The target is a gamma-glutamylcyclotransferase from Burkholderiaceae.

Target sequence: MTTAMHDTSGIGEGNEGGDHEAARDDACHAFVYGTLRAGEINDMRLAAARHGIAAPIYVGTTSLGGRLYDFGAYPGMVLARADEGGASRVVGDVYRIPAALVPVLDEIEEVYPGEPGRFVREVHEVECGGTTYACIVYPVSESAVVRLPRIDGGDWVAYRRARDGADTSGVSGAPAISEDASRKALNERQAS

Starting minibinder sequence: MTEAERKLYRRLYELYKIYDYLVNKYARKLRQGSSGRNERLYKYYFEQREEARRRMRELLASQ

Predicted complex (target, then binder):
């Protein structure tokens, strides 16, 4: 495999389409709706800084059709089915990210090559500011959320702040987040 | 190197650094106890690191 994940590795390595398209050149895009968002425990700007790679560039905040559910320490989004009409939206941020950040995000979301997991890395078109971007997104399946509380507003940051107050330090140890990444994110915030 | 080649080298170096971190992470996990997942991830990240290194060498050799 040339990096059928090649150029990616997801960074353009597996092939020249799909996941690898998102990693072409020195940029790809991500739509992040949960703990990877600015100010949250896995803020991906801090993850990039921790690894000494180029900082993500904020494009804008928008929404994607879907439903958001509370796993406790983190949310999971189920993408809208074609027959749902798009009434439910999930709020997220679009970033332009360095290709090298993708394997870091995969580790945070526990997306492992060749294994089923709670989150899956997919590429979806996301409209933001009049431009459509092919974004990396980490949805969960319908079966993963069967008995979980729905976040009706579709906005994890607003929901979490209302649930926990504005104190983000109390959210450490999320099950879907690797302990190493969580500790580094917290240390980076404390050091800045 | 050209500007384009410098950008590519920098991107490859970033990839190399991340994959080297992941190789070392999973090497430590394997020393603490083997699992099929950790062995597959170690091998996968090792292959990705070596591919990035190979591409970096090719850019330097083309000077």
């Amino acid at each position: 495999m040339t990096t059928a994940m090649h150029d990616t590795s997801g960074i353009g390595e597996g092939n020249e389409g799909g996941d690898h398209e998102a990693a072409r050149d020195d940029a790809c895009h991500a739509f992040v709706y949960g703990t990877l968002r600015a100010g949250e425990i896995n803020d991906m700007r801090l993850a990039a800084a921790r690894h000494g790679i180029a900082a993500p560039i904020y494009v804008g905040t928008t929404s994607l059709g879907g439903r958001l559910y509370d796993f406790g320490a983190y949310p999971g989004m189920v993408l809208a089915r074609a027959d749902e009409g798009g009434a439910s939206r999930v709020v997220g941020d679009v970033y332009r990210i360095p290709a090298a950040l993708v394997p870091v995000l995969d580790e945070i979301e526990e997306v492992y090559p060749g294994e089923p997991g709670r989150f899956v890395r997919e590429v979806h078109e996301v409209e933001c500011g009049g431009t459509t971007y092919a974004c990396i997104v980490y949805p969960v399946s319908e079966s993963a959320v069967v008995r979980l509380p729905r976040i009706d507003g579709g906005d994890w940051v607003a929901y979490r702040r209302a649930r926990d107050g504005a104190d983000t330090s109390g959210v450490s140890g999320a099950p879907a987040i690797s302990e190493d990444a969580s500790r580094k994110a917290l240390n980076e915030r404390q050091a800045s | 190197m050209t500007e384009a080649e410098r950008k590519l080298y920098r991107r490859l170096y970033e990839l190399y650094k991340i994959y080297d971190y992941l190789v070392n992470k999973y090497a430590r996990k394997l020393r603490q106890g083997s699992s099929g997942r950790n062995e597959r991830l170690y091998k996968y990240y090792f292959e990705q690191r070596e591919e990035a290194r190979r591409r970096m060498r090719e850019l330097l050799a083309s000077q």

All structures and binding effects described here are computed predictions, and none is an experimental measurement.

## Trial 1: K25T and L41V

The starting design is the reference. Its K25, on the first helix, forms a salt bridge with the target's E107, and its L41, on the second, rests against the target's Y112. As a result of K25T and L41V, predicted affinity is lost, so the reference stays.

T25 makes no steady contact, while V41 still reaches Y112. The binder moves, bringing its Y26 and Y45 onto Y112 but pulling its E14 and K17 away from the target's G52–A54 loop. The missing salt bridge is a plausible cause, since threonine is short and uncharged, though the two swaps are not tested separately.

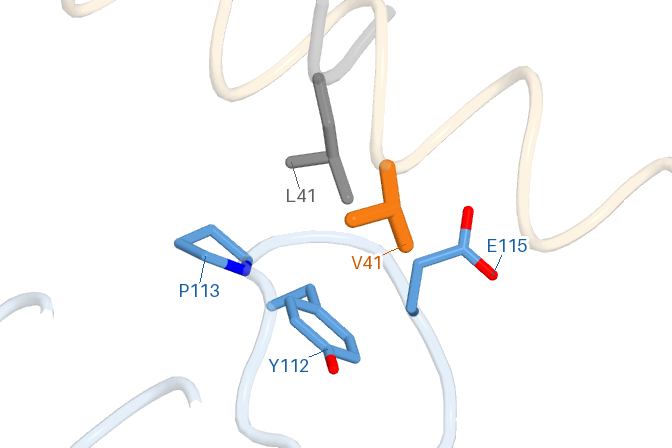
L41V is shown near the target's Y112, P113 and E115, with the old side chain in gray, the new one in orange and target residues in blue. Throughout, dashed lines are the polar contacts of just the one model drawn; the text follows the consensus of the predictions, so the two can differ.

## Trial 2: K25E, Y26H and Y45H

All three binder positions face the target's E107: K25 pairs with its charge, while Y26 and Y45 lie against it and form hydrogen bonds to it. After K25E, Y26H and Y45H, the binder is expected to show a large loss in affinity relative to the reference.

It docks differently, with E25 and H26 making no lasting contact and H45 meeting the target's P113. The likely trouble is that E107 loses these partners all at once. Glutamate at position 25 would repel it, and histidine lacks the reach of tyrosine.

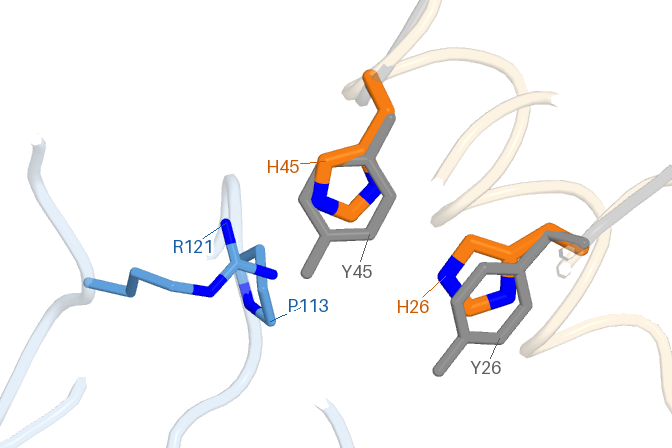
Y45H and Y26H are shown with the target's P113 and R121, with the old binder laid onto the new pose.

## Trial 3: L15E, Y19F and E51F

On the binder's first helix, L15 touches the target's I11 and A100, and Y19 leans on the target's P103. The binder's E51, on the second helix, has no steady partner on the target. After L15E, Y19F and E51F, the binder likely binds much more loosely.

No reliable placement emerges, so the new contacts are unknown. One suspect is L15E, which would press a charge against a nonpolar surface that cannot replace its surrounding water. The other swaps may also contribute.

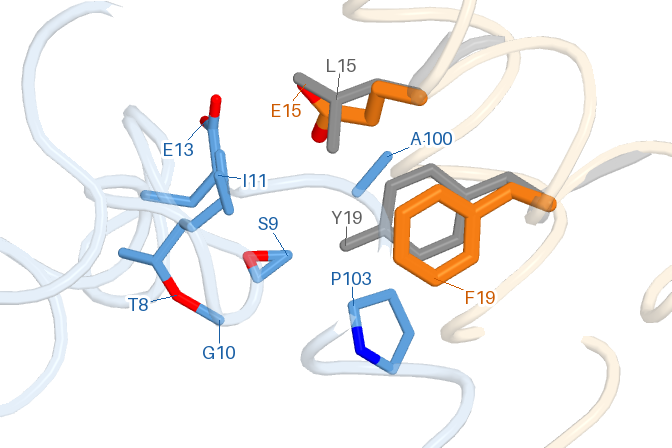
L15E and Y19F are laid onto the earlier design's pose, near target residues including I11, A100 and P103.

## Trial 4: L15F, L22V and L41I

Three binder leucines change: L15 beside the target's I11 and A100, L22 against E107, and L41 against Y112. With L15F, L22V and L41I entered, predicted affinity for the target is sharply worsened.

The position of the binder is again too uncertain to read contacts from. All three replacements are hydrophobic, so keeping that character seems insufficient by itself. They differ from leucine in shape, but the result cannot be assigned to any one of them.

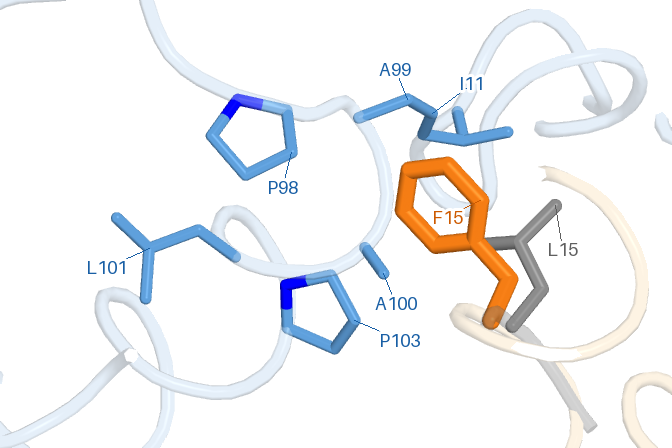
L15F is laid onto the earlier design's pose, near target residues including I11, A99, A100 and P103.

## Trial 5: R11Y and Y19F

The binder's R11, early in the first helix, lies along the target's D25 and D26, and its Y19 contacts the target's P103. The predicted outcome of R11Y and Y19F is a less stable complex.

The binder adopts a different orientation, in which Y11 touches the target's D26, A99 and A100, and F19 remains on P103. Because the ring at position 19 keeps its partner, the loss may come from removing a positive charge near two aspartates, although neither swap is isolated.

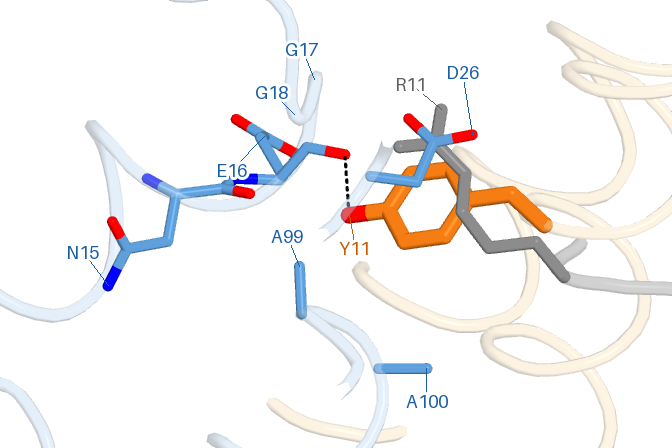
R11Y is shown among target residues including D26, A99 and A100.

## Trial 6: E14F, Y21T and Y26F

The binder's E14 rests on the target's I53 and forms a hydrogen bond to the backbone of A54. Farther along the same helix, Y21 meets the target's H51, and Y26 both touches and hydrogen bonds to E107. As a result of E14F, Y21T and Y26F, much of the predicted affinity is lost.

The variant has no trustworthy docked structure, so only general chemistry offers clues. Phenylalanine can make neither the hydrogen bond of E14 nor that of Y26, and threonine offers H51 far less surface than an aromatic ring does.

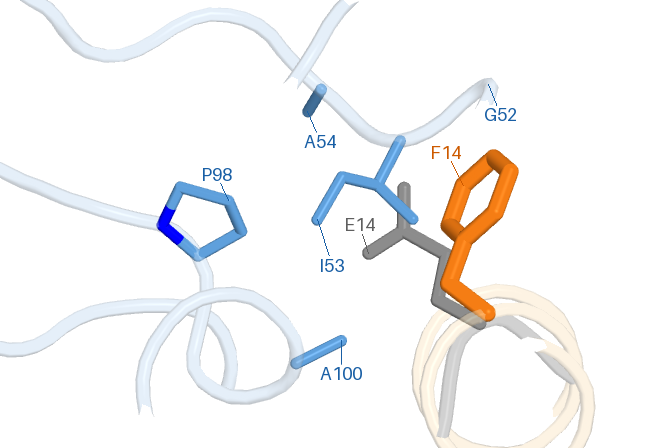
E14F is laid onto the earlier design's pose, near target residues including G52, I53 and A54.

## Trial 7: K7R, L15I and Y26E

In the reference, K7 forms a salt bridge with the target's D26, L15 sits against the target's I11 and A100, and Y26 hydrogen bonds to E107. After K7R, L15I and Y26E, the binder is predicted to fall far below the reference in affinity.

R7 and E26 find no stable partners, and I15 touches the target's A99 and A100. As the binder slides, its E14 and K17 release the target's G52–A54 loop. Y26E is a reasonable suspect because it replaces a hydrogen bond donor beside E107 with a like charge.

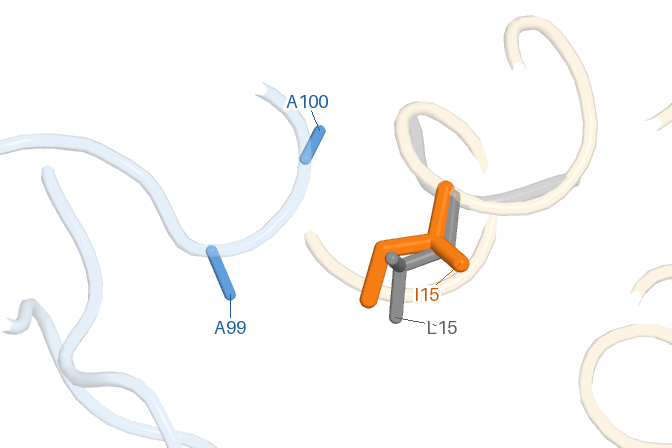
L15I is shown with the target's A99 and A100, with the old binder laid onto the new pose.

## Trial 8: K17I, L41V and Y45R

The binder's K17 donates a hydrogen bond to the backbone of the target's G52. On the second helix, L41 contacts the target's Y112, and Y45 hydrogen bonds to E107. After K17I, L41V and Y45R, the binder likely binds about as before, and the swaps are not kept.

I17 loses touch with the target, V41 stays on Y112, and R45 forms a salt bridge with E107. The binder's L15 gains the target's P103 and its Y26 hydrogen bonds to Y112, while its E14 leaves I53 and A54 and its I18 leaves A100. Gains and losses may cancel here. Arginine plausibly suits position 45 because, like tyrosine, it can reach E107 with a hydrogen bond donor.

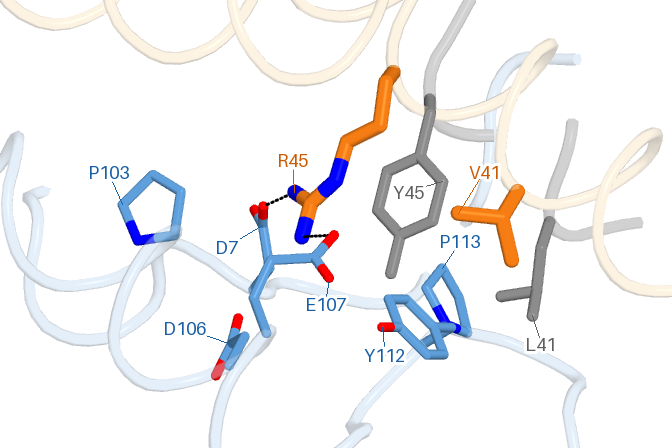
Y45R and L41V are shown near target residues including E107, Y112 and P113.

## Trial 9: L15M and Y19T

These swaps sit one helical turn apart, where the binder's L15 touches the target's I11 and A100 and its Y19 touches P103. With L15M and Y19T entered, predicted affinity is roughly maintained, and the reference stands.

In a different docking arrangement, M15 lies on the target's A99 and A100, and T19 has no consistent contact. Flexible, nonpolar methionine appears to be an acceptable match for these alanines. The ring at position 19 may be dispensable, at least in this combination.

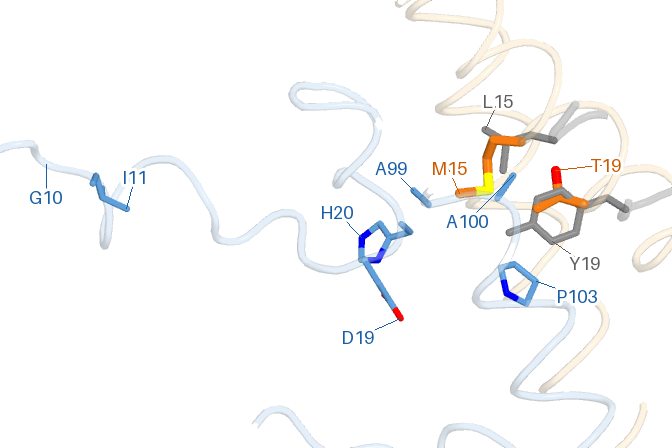
L15M and Y19T are shown near target residues including A99, A100 and P103.

## Trial 10: E14R and R40S

The binder's E14 holds the target's I53 and the A54 backbone, while its R40, on the second helix, pairs with the target's E115. The computed outcome of E14R and R40S is a strongly destabilized complex.

R14 only grazes the target's G52 and A100, and S40 contacts nothing steadily. The displaced binder also loses the K17 hydrogen bond to G52, the I18 contact with A100 and the Y45 hydrogen bond to E107. Arginine cannot accept a hydrogen bond as glutamate can, and serine cannot form a salt bridge, so separate anchors probably weaken together.

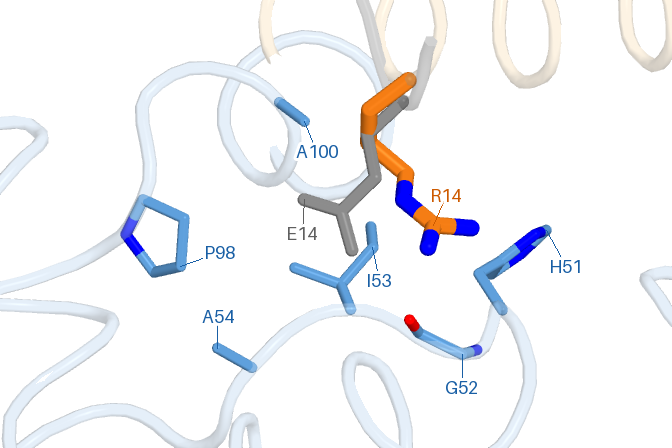
E14R is shown among target residues including G52, I53, A54 and A100.

## Trial 11: E14L, L15M and Q48A

The binder's E14 contacts the target's I53 and A54, its L15 contacts the target's I11 and A100, and its Q48, on the second helix, has no steady target contact. As a result of E14L, L15M and Q48A, predicted affinity drops steeply.

L14 touches the target's I53 and A100 without bonding to the backbone, M15 keeps A100, and A48 remains unengaged. The binder's K17 loses G52, its I18 loses A100, and its R37 loses a salt bridge with the target's E115. Since L15M was tolerated in trial 9, suspicion falls more on E14L: nonpolar contact may be a poor substitute for glutamate's hydrogen bond.

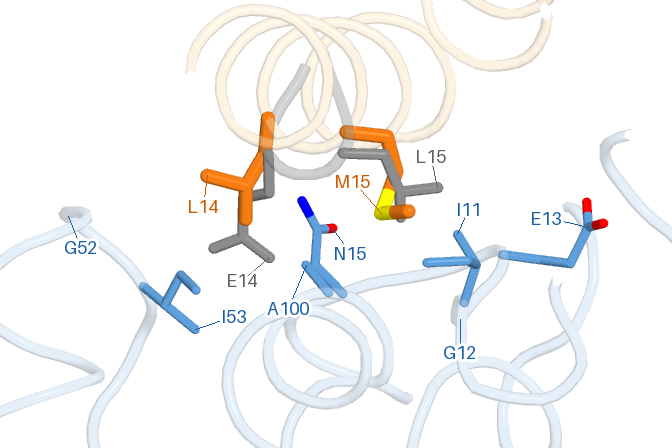
E14L and L15M are shown near target residues including G52, I53 and A100.

## Trial 12: K7R, I18V and S34P

The binder's K7 pairs with the target's D26, and its I18 nestles among the target's H51, I53, A100, P103 and V104. S34, in the loop between the binder's helices, makes no steady target contact. After K7R, I18V and S34P, the binder is expected to show a gain in affinity. It becomes the reference, and all three swaps carry forward.

The binder settles into a shifted position, with V18 touching the same residues as I18 did, and neither R7 nor P34 holding the target. The contacts do not explain the gain. Smaller valine might seat the helix better, or proline might stiffen the loop, but no swap can be credited alone.

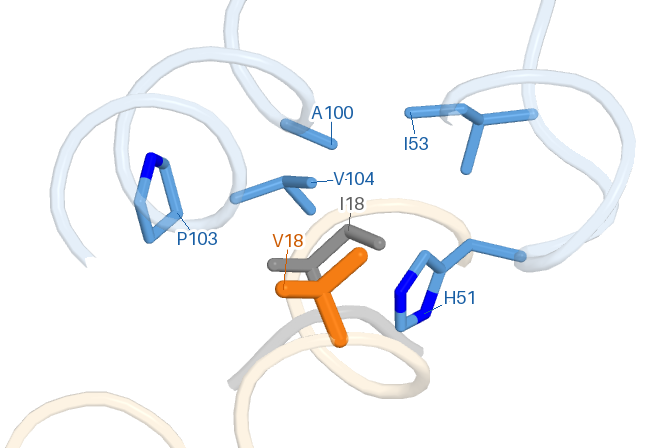
I18V is shown among the target's H51, I53, A100, P103 and V104.

## Trial 13: Y21R and R37G

In the new reference, Y21 rests on the target's H51. R37, on the second helix, lies against the target's Y112 and E115 and forms a salt bridge with the latter. After Y21R and R37G, the binder likely binds far more loosely.

R21 still touches H51 and adds hydrogen bonds to it and to the backbone of the target's R50, while G37 makes no steady contact. The binder's L15 gains P103, but its E14 and K17 come off the G52–A54 loop. The new bonds apparently do not repay these losses. Glycine also removes all the side-chain surface at position 37 and may loosen the helix.

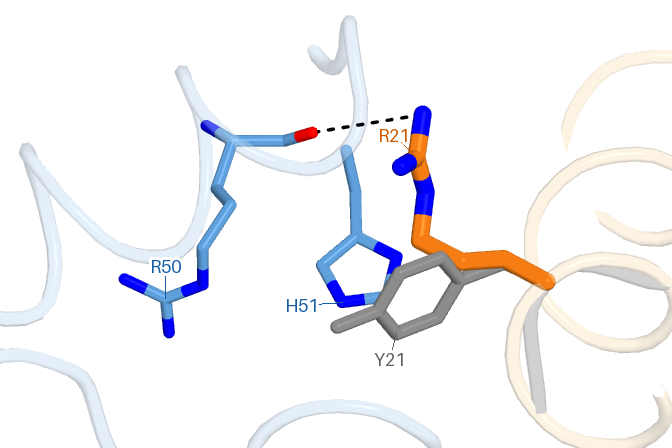
Y21R is shown with the target's R50 and H51, with the old binder laid onto the new pose.

## Trial 14: L15F and L41I

The reference's L15 now touches only the target's A100, and its L41 touches Y112 and P113. With L15F and L41I entered, predicted affinity is improved, and this variant becomes the reference.

F15 spreads across the target's A99, A100 and P103, and I41 keeps Y112. A shift in position lets the binder's Y26 hydrogen bond to Y112 and its Y45 lie against that residue, though R37 gives up its salt bridge with E115. Wider nonpolar coverage by the ring may help, along with the added contacts on Y112. Both swaps also appeared in trial 4, so that predicted loss may reflect L22V or the absence of the swaps from trial 12.

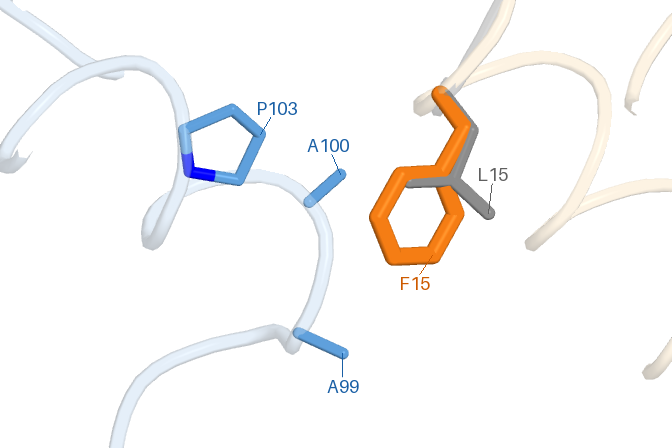
L15F is shown with the target's A99, A100 and P103, with the old binder laid onto the new pose.

## Trial 15: E14L and F15S

The reference's E14 contacts the target's I53 and the A54 backbone, and its F15 covers A99, A100 and P103. The modelled outcome of E14L and F15S is a much less stable complex, so the reference stays.

L14 merely brushes the target's H51, G52 and A100, and S15 scarcely reaches A100. The binder's R37 regains its salt bridge with E115, but its K17 lets go of G52. Losing a backbone hydrogen bond and a broad nonpolar contact side by side probably outweighs the recovered charge pair.

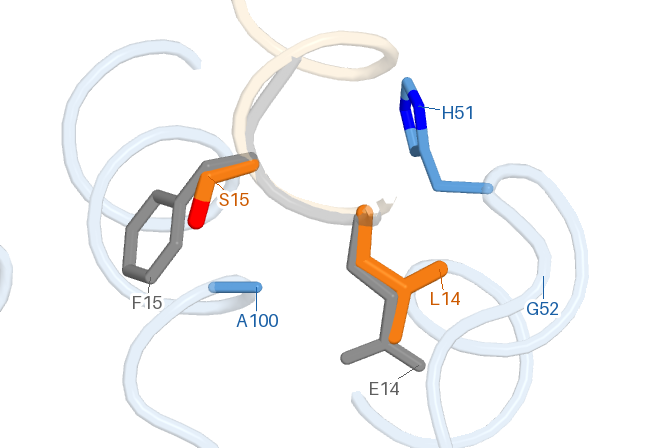
E14L and F15S are shown near the target's H51, G52 and A100, with the old binder laid onto the new pose.

## The resulting design

The best design is the one from trial 14, carrying K7R, L15F, I18V, S34P and L41I. It is predicted to bind far better than the starting design, and its interface is modelled with confidence.

Final sequence: MTEAERRLYRRLYEFYKVYDYLVNKYARKLRQGPSGRNERIYKYYFEQREEARRRMRELLASQ

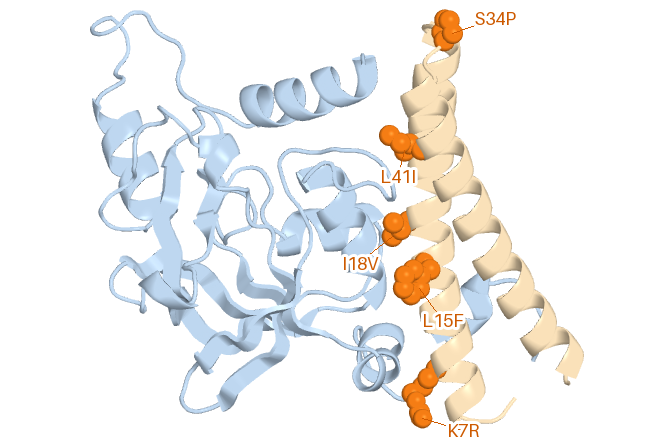
The whole final complex is shown with the target in pale blue, the binder in pale orange and the side chains that differ from the start as orange spheres.

## What this target wants

The predictions favor a nonpolar center on the binder's first helix, with F15 over the target's A99, A100 and P103, V18 among H51, I53, P103 and V104, and Y21 against H51. Beside it, they favor glutamate at position 14 to bond with the target's A54 backbone. Every replacement of E14 comes with a large predicted loss, though always alongside other swaps. The binder's K17 and Y19 add contacts but appear more negotiable.

Around the target's E107, the predictions favor positive charge and hydrogen bond donors: K25, Y26 and tyrosine or perhaps arginine at position 45, with L22 alongside. On the second helix, they favor a branched nonpolar residue at position 41 and the long side chain of R37 against the target's Y112, with Y44 on P113 and R40 paired with E115. The salt bridges from binder positions 7 and 37 seem less important, since each disappears in an improved design.

The combinations they disfavor put acidic residues near E107, put charged or small polar residues at position 15, or remove the arginines at positions 11, 37 or 40. Because every trial changes several residues, these preferences are inferences that may depend on the surrounding sequence.